# Substitutions in an antibody Fv modelled against a BrnT family toxin

Target, a bacterial BrnT family toxin: MAPHDVYPEEIEEIFSRDPLIRRLESGQVKGEDLFIAFGTTNPGRYLTVLFVRKKDKRALVISAREMTKAERKKYGKS

Starting Fv: VH: QVQLVQSGAEVKKPGASVKVSCKAFGYELFNYAMHWVRQAPGQGLEWVGWIRSFDEETNYAQKFQGRVTMTRDTSISTAYMELSRLRSDDTAVYYCARFRQLLKALDIWGQGTMVTVSS VL: DIQMTQSPSSVSASVGDRVTIACRASESVRSNLNWYQQRPGKAPQLLIYAASNLHSGVPSRFSGSGSGTDFTLTINSLQPEDFATYYCQQSYATPFTFGGGTKLEIK

Modelled complex:
């Protein structure tokens, strides 16, 4: 997979488009767990976003990248 | 209840390959990276690499690049490390260990697999 | 690669002593520094993560401090079960290198 920039606007787009979200880790602070989101941007870019949901309901993005080929096959419906 | 159980000891000749398995119990393998760490007899710990289970991305220490392959099969909760073109200085105990992204640390370790490379 | 240097390589101490072990990184690892305990014949176990946070179940006589390049592990009131080798590890940048270890021997 070639790395490339993912912009904050694209991350906001996938969260507004009902992405598939899975909890990966329970956090030491209750309610601040680690999640992965699979979603698409408005123009159709497939993204994987790793984030922590903070107590104030904000998302702290740790990393974001394009989905792999395997991820697109499994999670890539928009 | 959370544990990692590794395959048994192996004796190999130089030039052969070895594939060590690491089965996860009590947690979802998909959710965590698996690291592999080795320890030659009487020596310290040496990081070999990791595989990120959810996307199978890998990162290997340079000295193993081209000789190591890390894979996983989430349907049987098992991670694998294969090391090829074995040399006598590959003789070591090989550990798998679960990486906690939120801690950035290895919180659960397998029992280790002794790999002996000798003529 | 970030080199991790531990000192001393071994230490001999009595039950009840306070022991400190140093770990130095060749460049800043911020607070991404972990400590592991390895008892003879056993796998390593996580003691401290992110420089100063005790892992679940670790006795309070263990503590960690430091940031950047210089870190210490302290054992207060040494117990017989603390006979082990201790390793630091940076988890700031791959490869996630370990220190050379410090063997703690009970007098």
């Amino acid at each position: 997979m070639a790395p490339h920039d993912v912009y904050p606007e694209e991350i906001e787009e996938i969260f507004s488009r009902d992405p598939l979200i899975r909890r990966l880790e329970s956090g030491q602070v209750k309610g601040e767990d680690l999640f992965i989101a699979f979603g698409t941007t408005n123009p159709g870019r497939y993204l994987t976003v790793l984030f922590v949901r903070k107590k104030d309901k904000r998302a702290l993005v740790i990393s974001a990248r394009e989905m792999t080929k395997a991820e697109r096959k499994k999670y890539g419906k928009s | 209840q959370v544990q990692l159980v590794q395959s048994g000891a192996e004796v190999k000749k130089p030039g052969a390959s070895v594939k060590v398995s690491c089965k996860a119990f009590g947690y979802e393998l998909f959710n965590y990276a698996m690291h592999w760490v080795r320890q030659a007899p009487g020596q310290g710990l040496e990081w070999v690499g990791w595989i990120r289970s959810f996307d199978e991305e890998t990162n290997y220490a340079q000295k193993f690049q081209g000789r190591v392959t890390m894979t996983r099969d989430t349907s049987i909760s098992t991670a694998y490390m294969e090391l090829s073109r074995l040399r006598s200085d590959d003789t070591a105990v090989y550990y798998c260990a679960r990486f906690r992204q939120l801690l950035k640390a290895l919180d659960i370790w397998g029992q280790g697999t002794m790999v002996t490379v000798s003529s | 690669d970030i080199q991790m240097t531990q000192s001393p390589s071994s230490v001999s101490a009595s039950v009840g002593d306070r022991v400190t072990i140093a770990c130095r990184a060749s460049e800043s690892v911020r607070s991404n520094l972990n400590w592991y305990q390895q008892r003879p014949g056993k796998a390593p176990q996580l003691l401290i993560y992110a420089a100063s946070n005790l892992h679940s179940g670790v006795p309070s006589r263990f503590s960690g401090s430091g940031s950047g390049t210089d870190f210490t592990l302290t054992i207060n009131s040494l117990q017989p079960e603390d006979f082990a080798t201790y390793y630091c590890q940076q988890s700031y940048a791959t490869p996630f290198t370990f220190g050379g270890g410090t063997k703690l021997e009970i007098k």

The site lay mainly on the toxin's strands, where Leu24, Leu34 and Ile36 offered a hydrophobic surface among the charged residues Arg22, Glu25 and Arg65. A loop carrying Ser26 and Gln28 and a helix carrying Glu71 adjoined it. The starting Fv engaged this surface through its three heavy-chain CDRs.

All structures, and all judgements of whether binding rose, fell or held, were computed rather than measured. Binder residues carry the prefix H: (heavy) or L: (light), target residues carry none, and numbering is sequential along each chain. Each candidate was built from the running best and compared with it.

## The heavy-chain loops across the strands

For H:L102Y, in CDR-H3, predicted binding to the target was lower. H:Leu102 had rested against Glu25 and Leu34 while its backbone hydrogen-bonded to Glu25. The candidate could not be placed reliably, so it is only an inference that the larger, rigid ring fitted this space poorly.

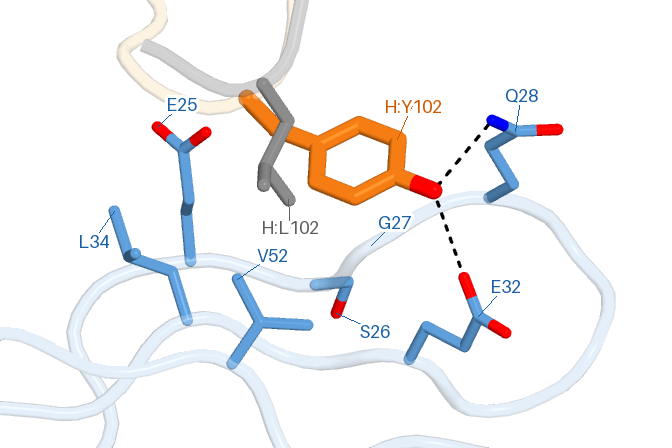
H:L102Y near Glu25, Gln28 and Leu34, with the old side chain in gray, the new one in orange and target residues in blue. Each close-up shows one of several predicted models, with close polar atoms joined by dashes; the discussion ignores those that don't recur across predictions.

The next candidate carried H:F30Q and H:D55W; modelled affinity decreased relative to the running best. H:Phe30 in CDR-H1 had lain against Arg22 and Leu24, and H:Asp55 in CDR-H2 had formed a salt bridge with Arg65. No dependable pose emerged. Either losing the aromatic contact or replacing the ion pair with a bulky indole could have been responsible.

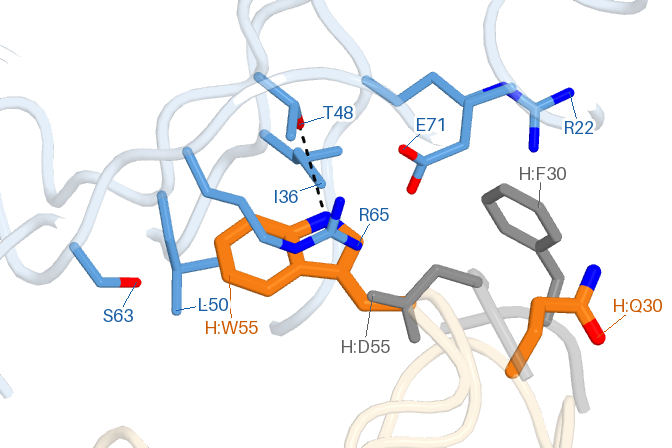
H:F30Q and H:D55W with Arg22, Ile36, Arg65 and Glu71.

The H:R52E and H:F54D candidate was predicted to bind less strongly. Reversing the charge of H:Arg52 could in principle have relieved repulsion from Arg65, but H:Phe54 had covered Leu24 and Ile36, which are poor partners for a carboxylate. The new arrangement was uncertain, and the two effects could not be separated.

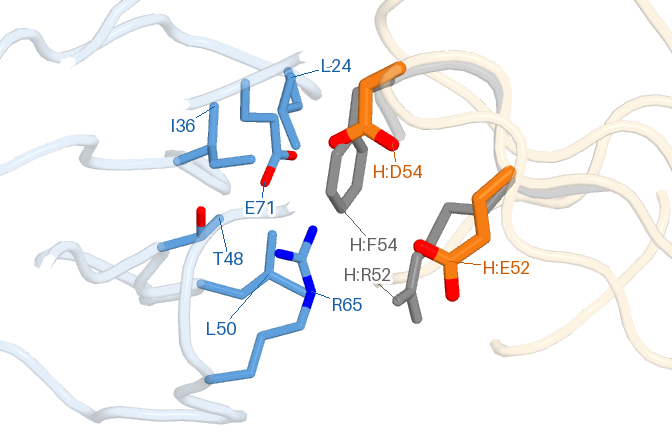
H:R52E and H:F54D superimposed on the earlier pose, with Leu24, Ile36 and Arg65.

For H:N31D with H:D55S, computed binding was about steady. H:Asn31 had hydrogen-bonded to Arg22 and the Leu24 backbone; aspartate instead formed a salt bridge with Arg22 and still leaned on Leu24. H:Ser55 gave up the Arg65 salt bridge and only grazed Arg65, Thr68 and Glu71, while H:Leu103 lost contact with Gln28. Gains and losses may have cancelled, and neither substitution was kept.

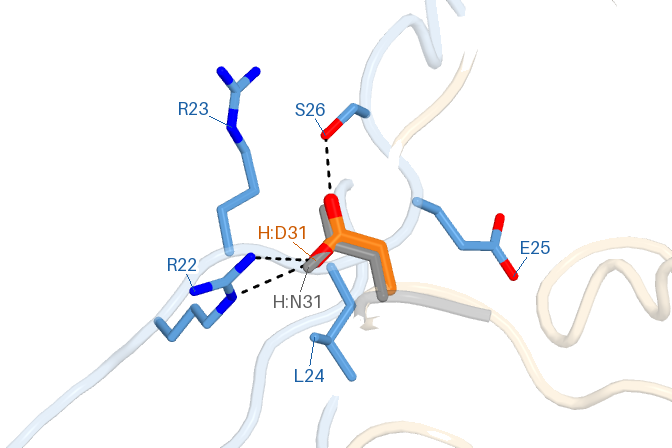
H:N31D beside the target segment from Arg22 to Ser26.

With H:Y32N and H:L102V on the binder, predicted affinity decreased relative to the running best, still the starting Fv. Both original side chains had touched Glu25, and H:Leu102 had also reached Leu34. Shorter replacements may have left this surface less well covered, although there was no trustworthy pose to confirm it.

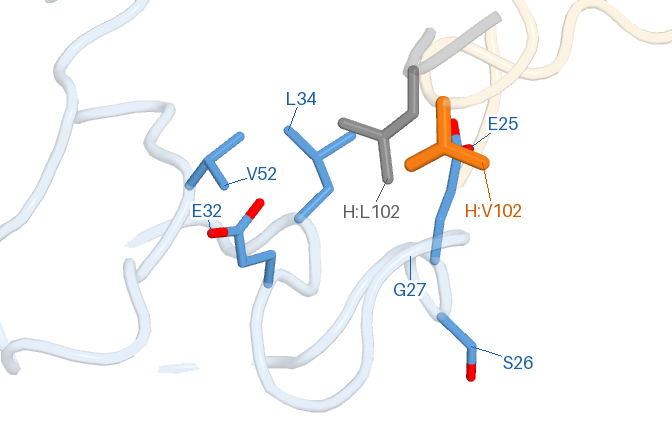
H:L102V with Glu25, Leu34 and Val52.

## The strand face and the adjoining helix

The H:F30W and H:Q101L candidate was expected to bind more strongly, and it became the running best. H:Trp30 kept the contacts with Arg22 and Leu24 and extended to Ile36 and Phe38, although H:Phe54 lost touch with Leu24. H:Leu101 retained the backbone hydrogen bond to Glu25 and offered Leu34 a nonpolar partner in place of an amide. Either substitution, or both, may have improved hydrophobic burial.

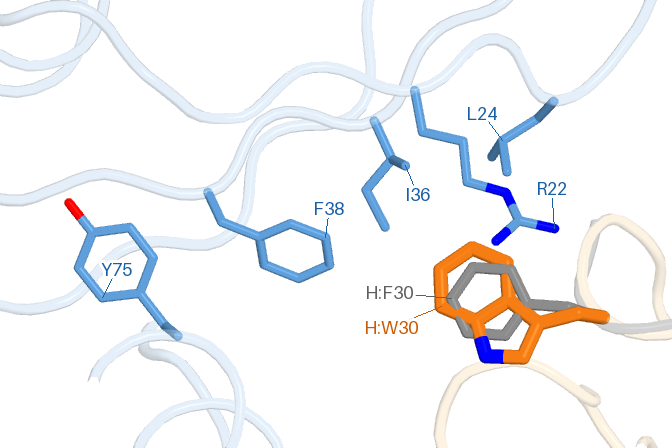
H:F30W among Arg22, Leu24, Ile36 and Phe38.

For H:F54Y with H:D55A, modelled binding was higher, and both were carried forward. H:Phe54 had by then contacted Ile36 and Leu50; tyrosine kept only Ile36. H:Asp55 had paired with Arg65 but sat close to the like charge of Glu71. Alanine settled against Glu71 and made a backbone hydrogen bond to Thr68, while H:Trp30 gained contact with Lys74. Relief of repulsion and a closer fit may have outweighed the lost salt bridge.

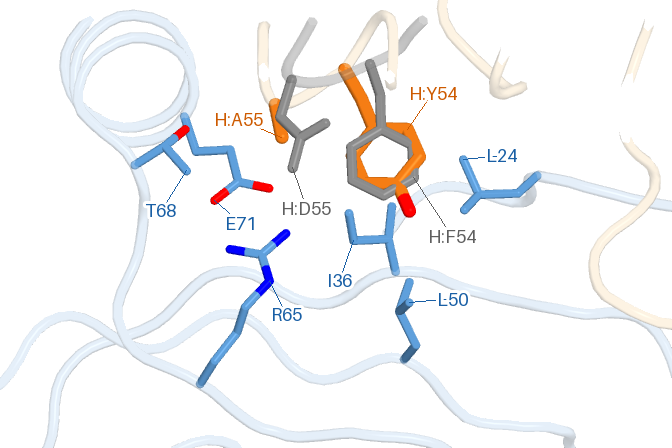
H:F54Y and H:D55A with Ile36, Leu50, Arg65, Thr68 and Glu71.

A further candidate carried H:L102R; computed affinity decreased sharply relative to the running best. Arginine might seem a natural partner for Glu25, but leucine had supplied nonpolar contact with both Glu25 and Leu34, alongside its backbone hydrogen bond. No convincing pose was obtained. Placing a long, charged side chain beside Leu34 was plausibly costly.

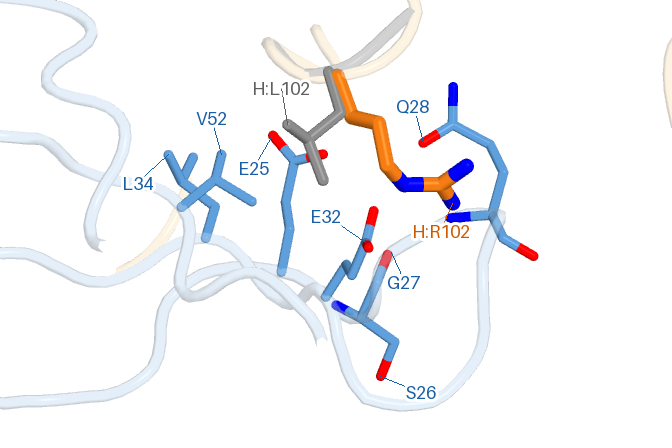
H:L102R laid over the earlier pose, with Glu25, Glu32 and Leu34.

The H:W30F and H:L101Y candidate was predicted to bind much less strongly. H:Trp30 had spanned Arg22, Leu24, Phe38 and Lys74, and H:Leu101 had sat against Leu34. The smaller ring may have covered too little, or tyrosine may have crowded CDR-H3 where its backbone met Glu25. The pose was too uncertain to distinguish these explanations.

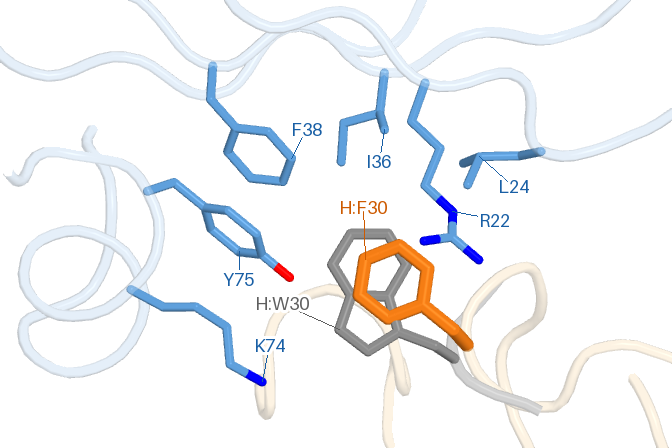
H:W30F with Arg22, Leu24, Phe38 and Lys74.

For H:Y54S with H:R100K, expected binding was lower. Serine lost the ring's contact with Ile36 and merely brushed Ala70 and Glu71. Lysine, like H:Arg100, lay against Glu25 and hydrogen-bonded to the Ser26 backbone, but it did not reproduce the Glu25 salt bridge. Conserving the charge thus did not conserve the interaction, though either loss could have mattered.

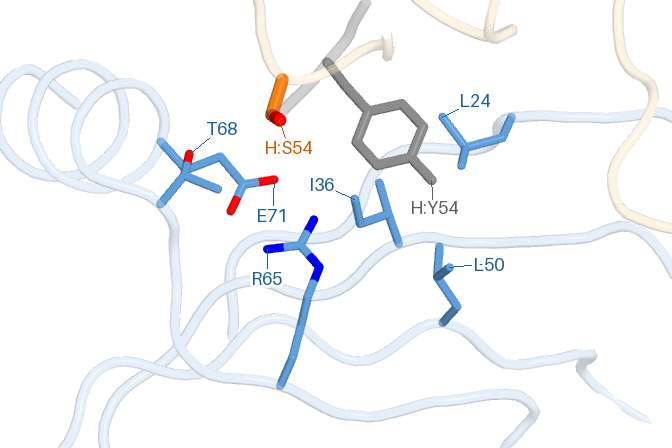
H:Y54S with Leu24, Ile36, Leu50 and Glu71.

With the reversions H:A55D and H:L101Q, predicted affinity decreased relative to the running best. Aspartate recovered the Arg65 salt bridge, but returned a negative charge to Glu71's vicinity and lost the backbone bond to Thr68. H:Trp30 also parted from Lys74. Glutamine kept the same partners as leucine, Glu25 and Leu34, so any cost there may have come from its polarity.

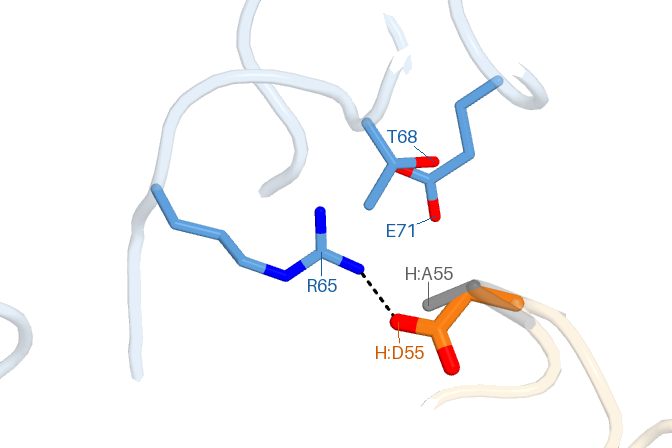
H:A55D beside Arg65, Thr68 and Glu71.

## CDR-H1, CDR-H2 and their surroundings

The H:M34T candidate was computed to bind more strongly and became the running best. Neither methionine nor threonine at this CDR-H1 position made a persistent contact with the target, so the contacts did not explain the result. This side chain usually points into the antibody domain, and an indirect effect on loop shape was one possibility.

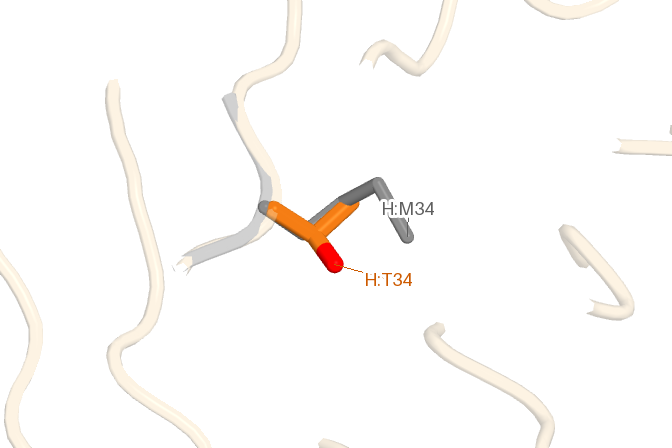
H:M34T, with no target residue near enough to be drawn.

For H:A55D with L:N32Y, modelled binding was lower. The light-chain position, in CDR-L1, had no stable target contact before or after. H:Asp55 paired with Arg65 and touched Thr68 and Glu71, but again faced Glu71's charge and lacked the backbone bond to Thr68. H:Glu56 also lost its contact with Ala70. These changes pointed toward the aspartate without excluding an indirect light-chain effect.

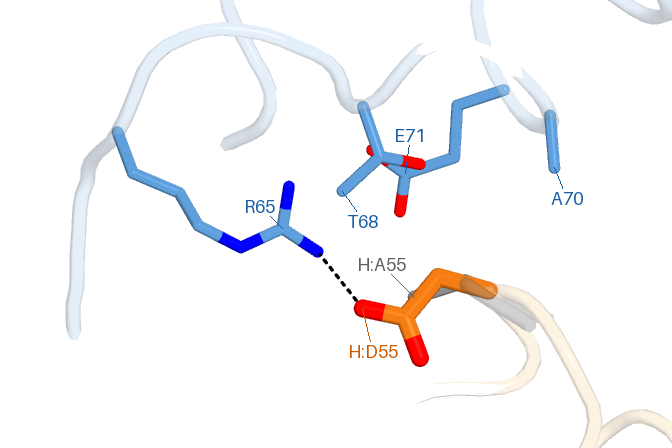
H:A55D with Arg65, Thr68, Ala70 and Glu71.

Another candidate combined H:N31D and H:A55E; predicted affinity fell far below that of the running best. H:Asn31 had hydrogen-bonded to Arg22 and the Leu24 backbone, and H:Ala55 had fitted against Glu71. The new contacts could not be established. Because H:N31D had been tolerated in an earlier pairing, repulsion between H:Glu55 and Glu71 seemed the likelier cause, although it was not isolated.

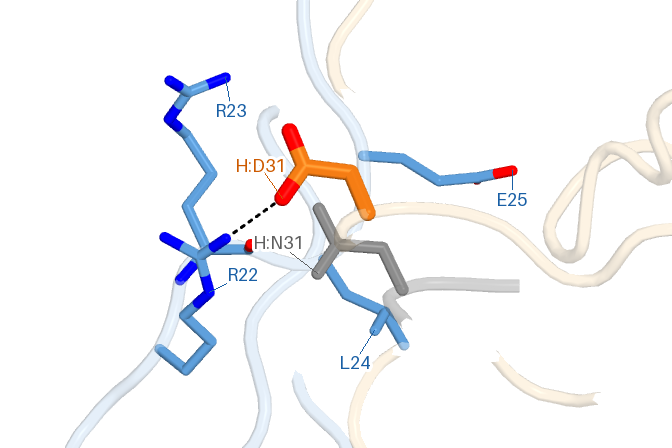
H:N31D alongside Arg22, Arg23, Leu24 and Glu25.

## The aromatic contacts and CDR-H3

The H:W30F and H:R100N candidate was expected to bind far less strongly. It shrank the ring that had reached Phe38 and Lys74, and removed the arginine that had engaged Glu25 and the Ser26 backbone. Short, neutral asparagine could not supply a salt bridge. Both regions may have loosened, but the binder's position remained unresolved.

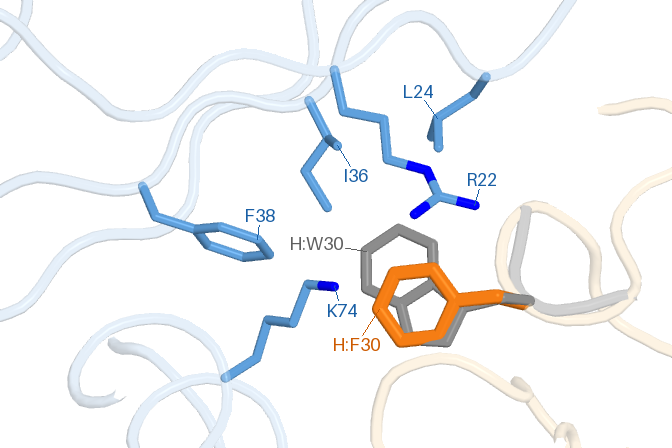
H:W30F overlaid on the earlier pose, with Arg22, Leu24, Phe38 and Lys74.

For H:Y54K with H:A55L, computed binding was much lower. H:Tyr54 had rested on Ile36, while H:Ala55 had approached closely enough for its backbone to bond with Thr68. No reliable complex resulted. A charged lysine may have suited Ile36 poorly, and leucine may have been too large for the space beside Glu71.

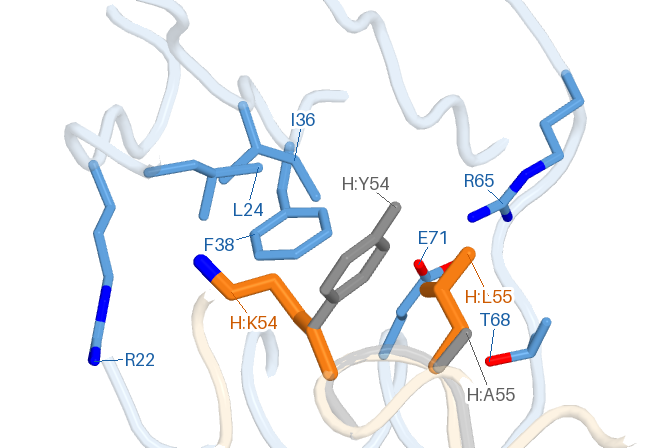
H:Y54K and H:A55L superimposed on the earlier pose, with Ile36, Arg65, Thr68 and Glu71.

With H:W30F and H:L101V on the binder, modelled affinity decreased steeply relative to the running best. H:Phe30 touched only Arg22, giving up Leu24, Phe38 and Lys74, and H:Tyr32 lost a hydrogen bond to the Leu24 backbone. H:Val101 preserved both the backbone bond to Glu25 and the contact with Leu34. The contacts therefore implicated the smaller ring, although valine may have contributed.

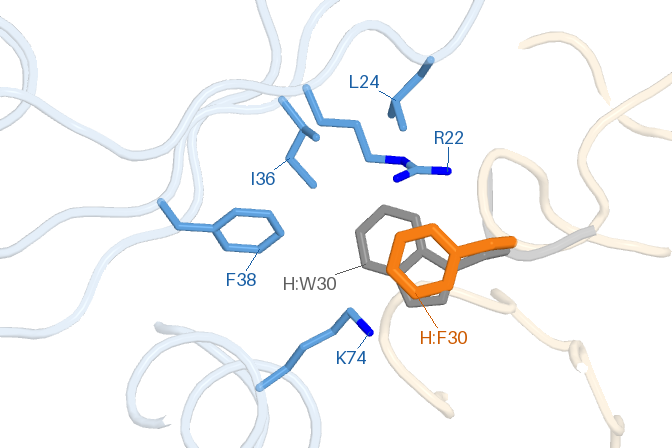
H:W30F among Arg22, Leu24, Ile36, Phe38 and Lys74.

## The interface as a whole

The best design overall carried H:F30W, H:M34T, H:F54Y, H:D55A and H:Q101L. It was predicted to bind far better than the starting Fv, and its interface was modelled with moderate confidence.

Final Fv: VH: QVQLVQSGAEVKKPGASVKVSCKAFGYELWNYATHWVRQAPGQGLEWVGWIRSYAEETNYAQKFQGRVTMTRDTSISTAYMELSRLRSDDTAVYYCARFRLLLKALDIWGQGTMVTVSS VL: DIQMTQSPSSVSASVGDRVTIACRASESVRSNLNWYQQRPGKAPQLLIYAASNLHSGVPSRFSGSGSGTDFTLTINSLQPEDFATYYCQQSYATPFTFGGGTKLEIK

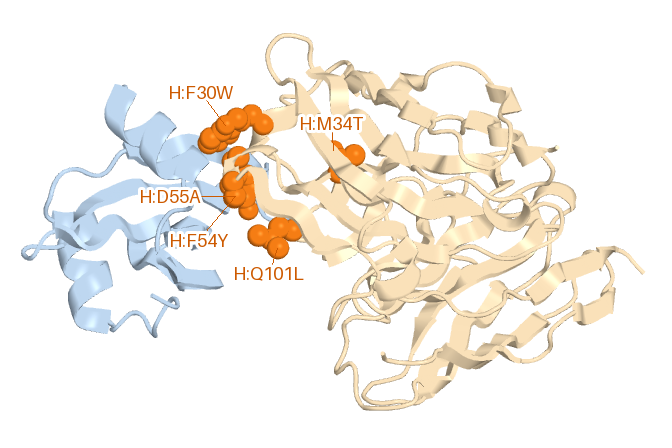
The final complex, with the target in pale blue, the binder in pale orange and side chains that differ from the start as orange spheres.

The predictions favored an interface carried by the heavy chain. In CDR-H1, they favored a broad aromatic, H:Trp30, across Arg22, Leu24, Phe38 and Lys74, with H:Asn31 and H:Tyr32 hydrogen-bonding to the Leu24 backbone. H:Thr34 helped without steady target contact. In CDR-H2, they favored an aromatic H:Tyr54 on Ile36 and a small, neutral H:Ala55 beside Thr68 and Glu71. In CDR-H3, they favored H:Arg100 paired with Glu25, followed by aliphatic H:Leu101 and H:Leu102, whose backbones bonded to Glu25 while their side chains met Leu34.

The predictions argued most directly against tyrosine or arginine in place of H:Leu102, since each was tested alone. Evidence from paired substitutions also discouraged shrinking H:Trp30, replacing the H:Tyr54 ring with a small polar or charged group, exchanging H:Arg100 or H:Leu101, and putting an acidic or bulky residue in place of H:Ala55, even where it offered a salt bridge to Arg65.